# Mutating a Nanobody Against Protein Rrf2

The target is protein Rrf2 from Thermodesulfobacteriota.

Target sequence: MKLSTRSRYGVRLILDLALHGHEGPVRLGVVAQRQGIGIKYLEQIIIPLKKANYVASVRGPKGGHMLTRPSEEITVGEIVKLMEGGLRLTRCINYPGECQRSDQCVTRILWKEATEAIHERLDSITFKELMNRSSSWDTPKACGLESEKP

Starting nanobody, numbered sequentially along its chain: QVQLVESGGGLVQAGGSLRLSCAASESLSSINLMGWFRQAPGPEREFVATIIIDNGDTYYRNSVKGRFTISRDNAKNTVYLQMNNMKPEDTAVYYCAAVRDPSDGDYDNFYYWGQGTQVTVSS

Predicted structure:
């Protein structure tokens, strides 16, 4: 099981705004260039973030995008949940009806418990904490998972 | 276009209190969120507090939690920032900010800004 490109890039977008947004709004094209993400794809990713009130825009020549709340009030888990519709190791954890054996499958309980542990860990990590960890983040290849297709 | 008018700034001694007000030119029912940012000499502009108008959820910069409270009065189209136990590091120009509700089907959620009000905390 792997996180989608939506989730990974959503997390990187929020982190980029947290790192660079304190000096003013950040243009999405600048995020695209810094993160090595296609601008058209970022335009799609930012929409649910705006609808969920994580990001807002600023008009004008000094405009761009900003977080609507401090980085210490946003967890990695809530962004992943927004982008994925939930955290899961297997599809049958969140959608029991898609597997005819889901209510009789003893290993589903195991995967559900593991999924919950992943969720709890991600929810314990704020973007402020990621900012502190990323103080040397000048390179676009900080994460080897960037090459996976959406 | 939303116009925002701040008031209530001024000089206060450390440990004192001030209440800032921000009146919006339109009903809060057309506003998605409102909040406060501040800018001091030297540091960059920083987030202070936000309230989501629809459900009343509030978010605060960690350094002001427990001291500052954001609230709203829908009848007066006004958002307040109650600042208690103020410290010299709270000295800044405080800006009210708002984002209009994009309920008419577009995703164009831009910030609108007030002119700012000076808050000075003396030792």
């Amino acid at each position: 099981m792997k996180l989608s490109t939506r989730s990974r890039y959503g997390v990187r977008l929020i982190l980029d705004l947290a790192l660079h947004g304190h000096e003013g709004p950040v243009r999405l094209g600048v995020v695209a260039q810094r993160q090595g993400i296609g601008i058209k794809y970022l335009e799609q990713i930012i929409i649910p973030l705006k609808k969920a009130n994580y990001v807002a825009s600023v008009r004008g020549p000094k405009g761009g995008h900003m977080l609507t709340r401090p980085s210490e009030e946003i967890t990695v888990g809530e962004i992943v949940k927004l982008m994925e519709g939930g955290l899961r190791l297997t599809r049958c954890i969140n959608y029991p009806g898609e597997c005819q054996r889901s209510d009789q499958c003893v290993t589903r309980i195991l995967w559900k418990e593991a999924t919950e542990a992943i969720h709890e860990r991600l929810d314990s990590i704020t973007f402020k904490e990621l900012m502190n960890r990323s103080s040397s983040w000048d390179t676009p290849k900080a994460c080897g998972l960037e090459s996976e297709k959406p | 276009q939303v116009q925002l008018v701040e008031s209530g700034g001024g000089l206060v001694q450390a440990g004192g209190s001030l209440r800032l007000s921000c009146a919006a030119s339109e009903s809060l029912s057309s506003i998605n969120l409102m909040g406060w940012f501040r800018q001091a000499p030297g540091p960059e502009r920083e987030f202070v507090a936000t309230i989501i108008i629809d459900n009343g959820d509030t978010y605060y910069r960690n350094s002001v939690k427990g001291r500052f409270t954001i609230s709203r009065d829908n009848a007066k189209n006004t958002v307040y920032l109650q600042m208690n136990n103020m410290k010299p590091e709270d000295t800044a120009v405080y800006y009210c900010a708002a984002v209009r509700d994009p309920s008419d089907g577009d995703y164009d959620n831009f910030y609108y800004w007030g002119q700012g009000t000076q808050v000075t905390v003396s030792s």

Every structure here is predicted, and every binding outcome is inferred from those structures rather than measured.

## Round 1: Positions 50 and 59

Mutating threonine 50 to asparagine and tyrosine 59 to isoleucine, both in the nanobody's CDR2, weakens predicted binding. Neither the starting design nor the variant can be placed reliably on the target, so contacts offer no explanation. The starting design remains the template, the best design so far and the basis for the next round.

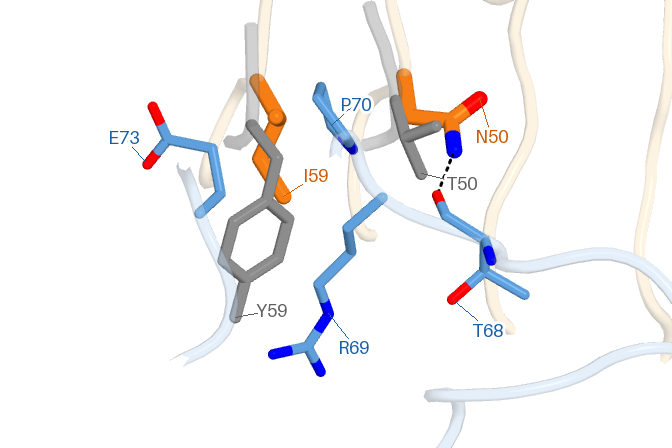
Threonine 50 to asparagine and tyrosine 59 to isoleucine, with old side chains gray, new ones orange, and target Thr68, Arg69, Pro70 and Glu73 blue. Each close-up shows one of several predicted models, with close polar atoms joined by dashes; the text counts only contacts that most of the models share.

## Round 2: Positions 59 and 110

Tyrosine 59 to arginine, paired with phenylalanine 110 to leucine in CDR3, gives weaker predicted binding. Both mutations remove an aromatic ring, but with the binding geometry still uncertain, the loss cannot be traced to either.

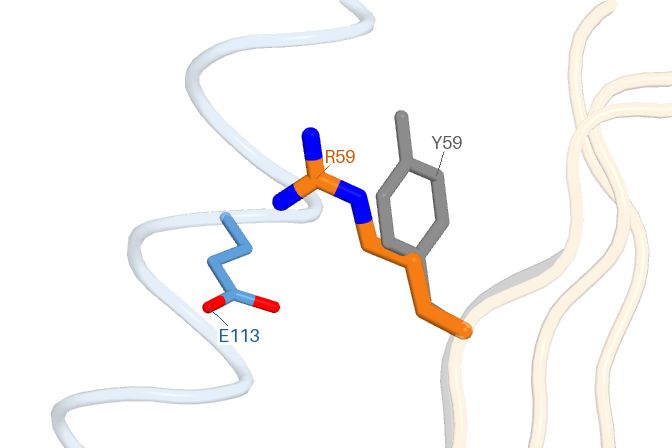
Tyrosine 59 to arginine near target Glu113, with the old binder superimposed on the new pose.

## Round 3: Position 110

With phenylalanine 110 to tyrosine alone, predicted binding is stronger. A well-defined complex emerges, in which the new ring rests against target Ser57, Val58 and Arg59. Tyrosine keeps the aromatic surface and adds a hydroxyl that may suit this partly polar patch, although no hydrogen bond from it is seen. This variant becomes the template.

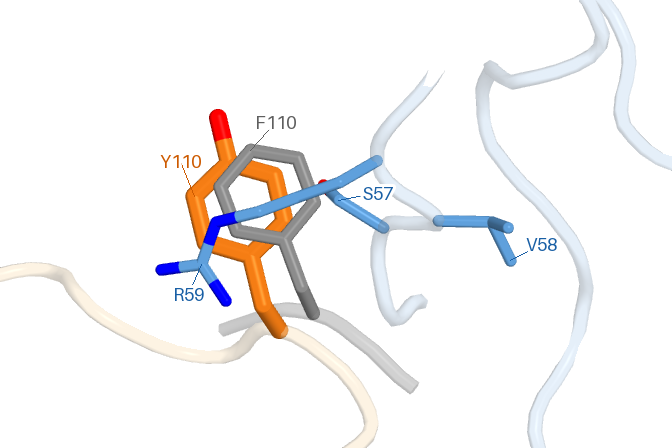
Phenylalanine 110 to tyrosine beside target Ser57, Val58 and Arg59.

## Round 4: Positions 107 and 112

Two CDR3 mutations, tyrosine 107 to phenylalanine and tyrosine 112 to asparagine, make predicted binding weaker. In the template, Tyr107 lies against target Ile47 and Lys51 on a helix, while Tyr112 grazes target Arg59. The variant has no dependable placement, and the cause could be the lost hydroxyl at 107, the lost ring at 112, or both.

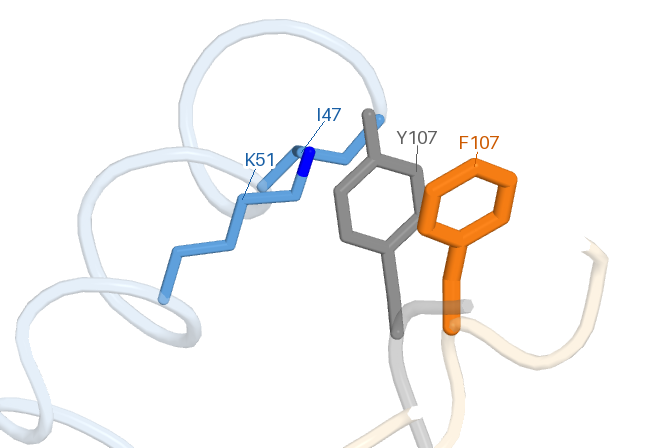
Tyrosine 107 to phenylalanine beside target Ile47 and Lys51.

## Round 5: Positions 101 and 102

Aspartate 101 to serine and proline 102 to leucine, both in CDR3, strengthen predicted binding. Neither original residue holds a lasting contact, nor does Ser101, but Leu102 reaches target Lys51. The binder's Tyr112 also settles against target Arg59 and hydrogen bonds to it.

Leucine suits the hydrocarbon stem of a lysine, and removing proline may let the loop adjust, though the two mutations' effects cannot be separated. Both enter the template.

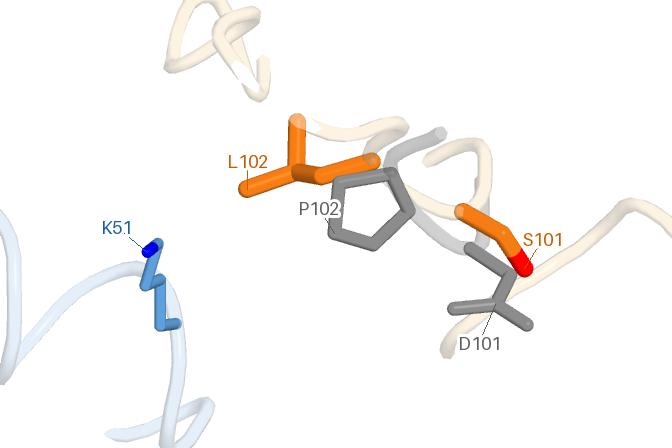
Aspartate 101 to serine and proline 102 to leucine, with target Lys51.

## Round 6: Positions 99 and 110

After valine 99 to methionine and tyrosine 110 to proline, predicted binding is much weaker. The template's Val99 only brushes target Ala56, whereas its Tyr110 covers target Ser57 through Arg59. The variant no longer docks convincingly. Proline removes the aromatic surface and may distort the neighbouring backbone, and the longer methionine may crowd the interface.

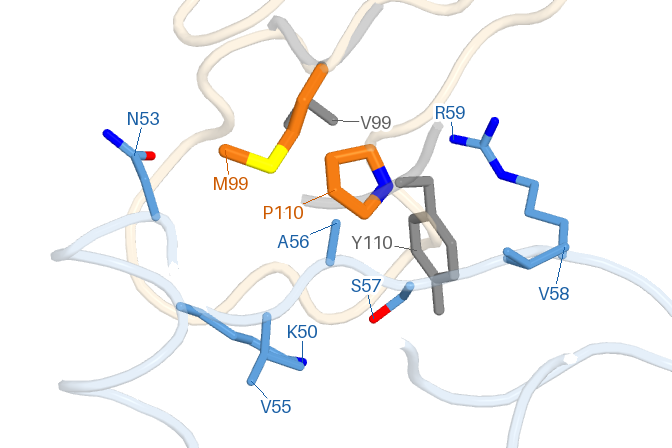
Valine 99 to methionine and tyrosine 110 to proline, superimposed on the earlier pose near target Ala56 through Arg59.

## Round 7: Positions 59 and 111

Combining tyrosine 59 to isoleucine with tyrosine 111 to glutamate weakens predicted binding greatly. In the template, Tyr59 hydrogen bonds to target Arg69 and lies against it and Glu73. The binder's Tyr111 covers target Ala56 and Met66, and its backbone pairs with that of target Ser57.

No reliable complex is predicted for the variant. Isoleucine lacks a hydrogen-bonding side chain, and glutamate would bring charge to a nonpolar patch, so either may be costly.

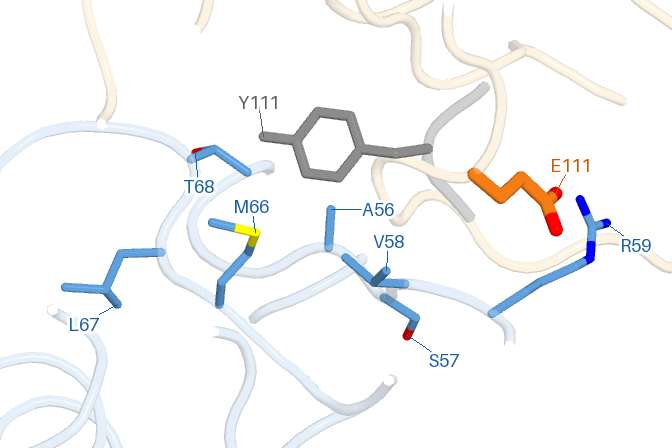
Tyrosine 111 to glutamate, overlaid on the earlier pose near target Ala56, Ser57 and Met66.

## Round 8: Positions 99 and 112

Valine 99 to serine with tyrosine 112 to tryptophan leaves predicted binding much weaker. The template's light contact with target Ala56 and hydrogen bond to target Arg59 give way to an uncertain arrangement. Serine offers less nonpolar surface, while tryptophan is bulkier than tyrosine and lacks its hydroxyl; either difference could matter.

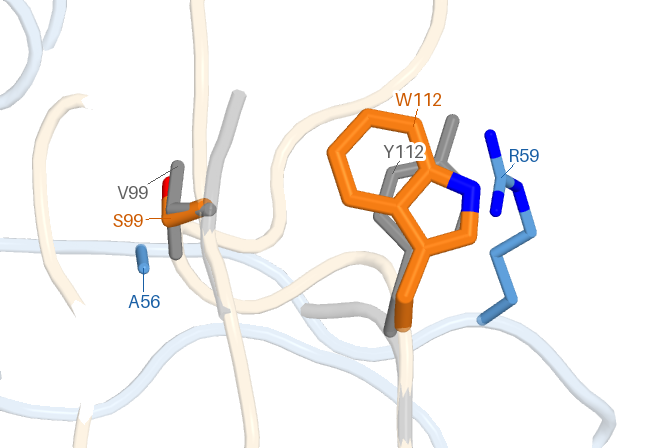
Valine 99 to serine and tyrosine 112 to tryptophan, overlaid on the earlier pose with target Ala56 and Arg59.

## Round 9: Position 107

On its own, tyrosine 107 to glutamine yields weaker predicted binding. Where the ring rested on target Ile47 and Lys51, glutamine merely skims Ile47 and Lys50, suggesting that close contact with this helix matters. The binder's Tyr112 also lets go of target Arg59. New contacts from framework Glu44 and Phe47 to target His22 and Thr68, respectively, apparently do not compensate.

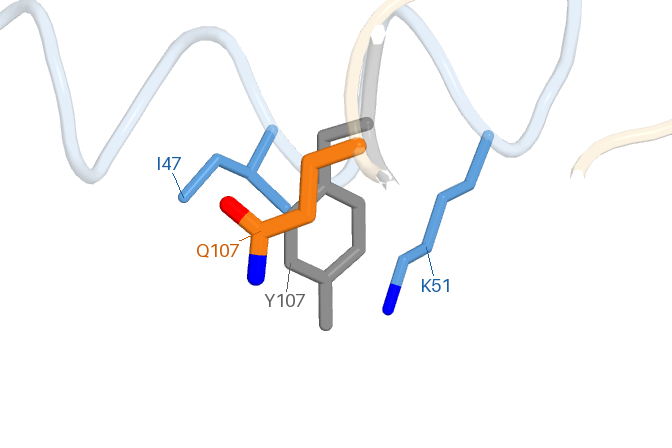
Tyrosine 107 to glutamine beside target Ile47 and Lys51.

## Round 10: Position 111

Mutating tyrosine 111 to tryptophan weakens predicted binding. The larger ring stays on target Ala56, and the backbone bond to Ser57 survives, but the side chain trades target Met66 for Val58 and Thr68. The binder's Leu102 loses target Lys51, while its Glu44, Asn62 and Val99 gain contacts. Methionine is a good partner for aromatic rings, and the fit against Met66 may be worth more than these additions.

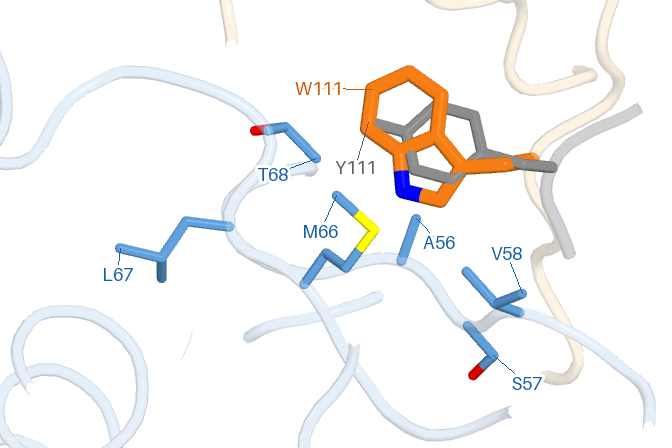
Tyrosine 111 to tryptophan among target Ala56, Val58, Met66 and Thr68.

## Round 11: Positions 59 and 109

With tyrosine 59 to aspartate and asparagine 109 to tyrosine, predicted binding is far weaker. The template's Asn109 nestles against target Lys50 and Ala56, hydrogen bonding to Ser57 and the backbone of Val55. The variant cannot be positioned with confidence. Tyrosine may be too bulky for that niche, and aspartate at 59 may be repelled by target Glu73.

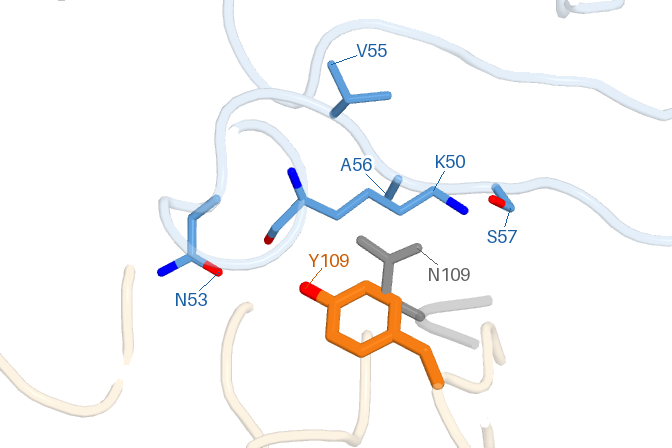
Asparagine 109 to tyrosine, superimposed on the earlier pose near target Lys50, Val55, Ala56 and Ser57.

## Round 12: Positions 104 and 106

Aspartate 104 to arginine and aspartate 106 to serine, both in CDR3, make predicted binding much stronger. Neither position touches the target consistently, before or after, so direct contacts do not explain the gain. Elsewhere, framework Glu44 meets target His22, and framework Phe47 meets target Leu67 and Thr68. The binder's Leu102, Tyr110 and Tyr112 lose their packing against target Lys51, Val58 and Arg59, respectively.

One possible reason is electrostatic: a less acidic CDR3 may better suit a surface bearing Lys50, Lys51 and Arg59. Both mutations join the template.

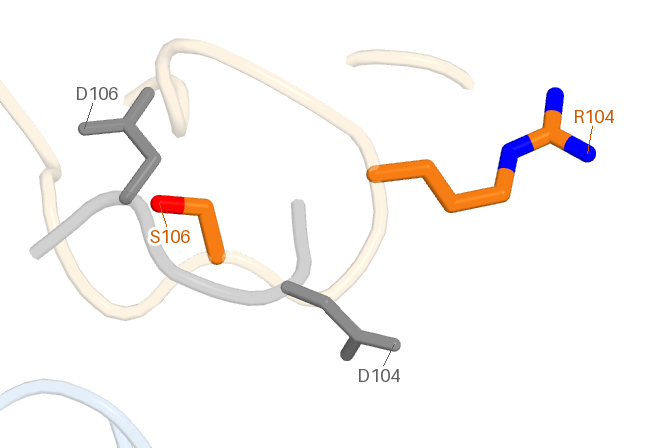
Aspartate 104 to arginine and aspartate 106 to serine, with the old binder superimposed on the new pose and no target residue near enough to draw.

## Round 13: Positions 32 and 107

Asparagine 32 to histidine in CDR1, together with tyrosine 107 to tryptophan, sharply weakens predicted binding. The template's Asn32 hydrogen bonds to target Asn53, and its Tyr107 leans on target Ile47 and Lys51. Both replacements are larger and may fit poorly, but the variant's placement is too uncertain to tell.

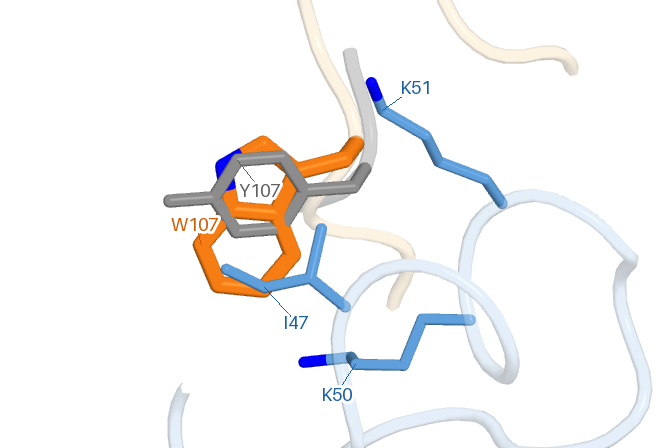
Tyrosine 107 to tryptophan with target Ile47, Lys50 and Lys51.

## Round 14: Positions 109 and 110

Asparagine 109 to histidine plus tyrosine 110 to glycine gives much weaker predicted binding. In the template, Asn109 hydrogen bonds to the backbone of target Lys50 and Val55, and Tyr110 lies on target Ser57 and Arg59. The variant finds no settled orientation. Histidine may miss asparagine's bonding geometry, while glycine removes the ring and probably loosens the loop.

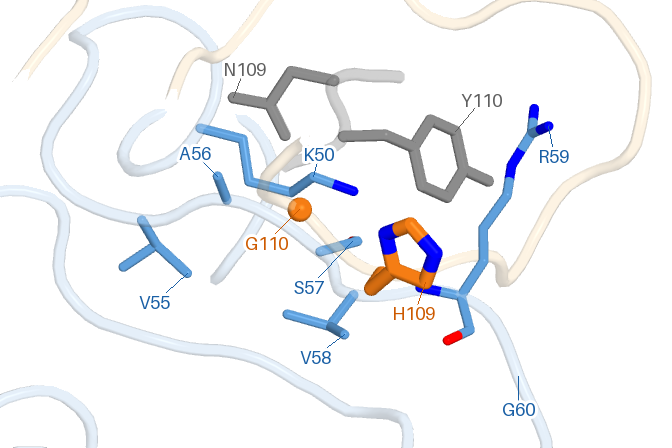
Asparagine 109 to histidine and tyrosine 110 to glycine, overlaid on the earlier pose near target Lys50, Val55, Ser57 and Arg59.

## Round 15: Positions 107 and 109

Tyrosine 107 to asparagine and asparagine 109 to arginine leave predicted binding essentially unchanged. The new Asn107 retains contact with target Ile47 and Lys51. Arg109 preserves the backbone pairing with target Ser57 and hydrogen bonds to target Asn53 and the backbone of Lys50 and Lys51, though no longer to Val55.

The binder's Tyr111 gains contact with target Thr68, but its Asn32 and Tyr60 lose hydrogen bonds to target Asn53 and Glu73. Gains and losses seem to cancel, and the template is kept.

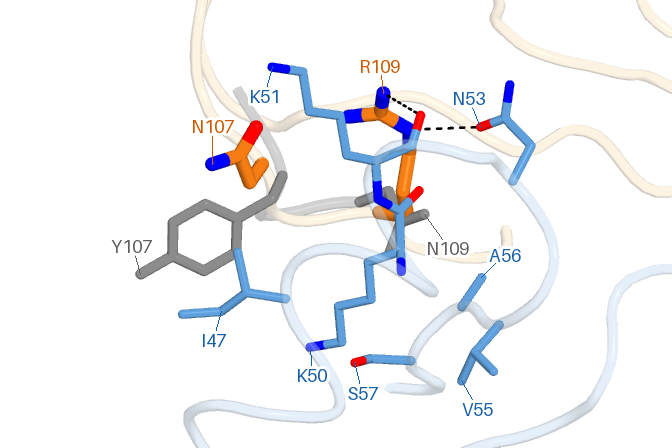
Tyrosine 107 to asparagine and asparagine 109 to arginine among target Ile47, Lys50, Lys51, Asn53 and Ser57.

## The resulting design

The best design overall comes from round 12, and its predicted binding is much stronger than the starting nanobody's. It carries aspartate 101 to serine, proline 102 to leucine, aspartate 104 to arginine, aspartate 106 to serine and phenylalanine 110 to tyrosine.

Final sequence: QVQLVESGGGLVQAGGSLRLSCAASESLSSINLMGWFRQAPGPEREFVATIIIDNGDTYYRNSVKGRFTISRDNAKNTVYLQMNNMKPEDTAVYYCAAVRSLSRGSYDNYYYWGQGTQVTVSS

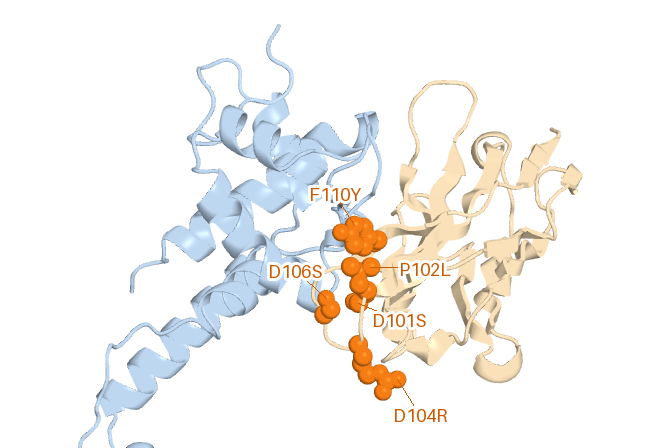
The whole final complex, with the target pale blue, the binder pale orange, and side chains that differ from the start as orange spheres.

## What this target wants from a binder

The predictions favor a CDR3 whose backbone pairs with target Ser57 through positions 109 and 111. They prefer tyrosine to phenylalanine at 110, and to tryptophan at 111, beside target Met66. Position 109 suits a hydrogen-bond donor that reaches the target's backbone, and 107 a side chain that stays against target Ile47 and Lys51. Asn109 with Tyr107 serves, as does Arg109 with Asn107. A less acidic stretch from 101 to 106 also appears favorable.

Around this core, the binder's Asn32 bonds to target Asn53, its Thr50 to the backbone of Thr68, and its Tyr59 to Arg69. The framework contributes contacts that no mutation tests: Phe37 and Trp113 meet target Met66, Phe47 spans target Leu67 through Pro70, and Lys65 forms a salt bridge with target Glu73.

The predictions argue most directly against glutamine at 107 and tryptophan at 111. On the evidence of paired mutations only, they also discourage replacing Tyr59, Val99 or Tyr112, putting a ring at 109, and removing the aromatic ring at 110 or 111.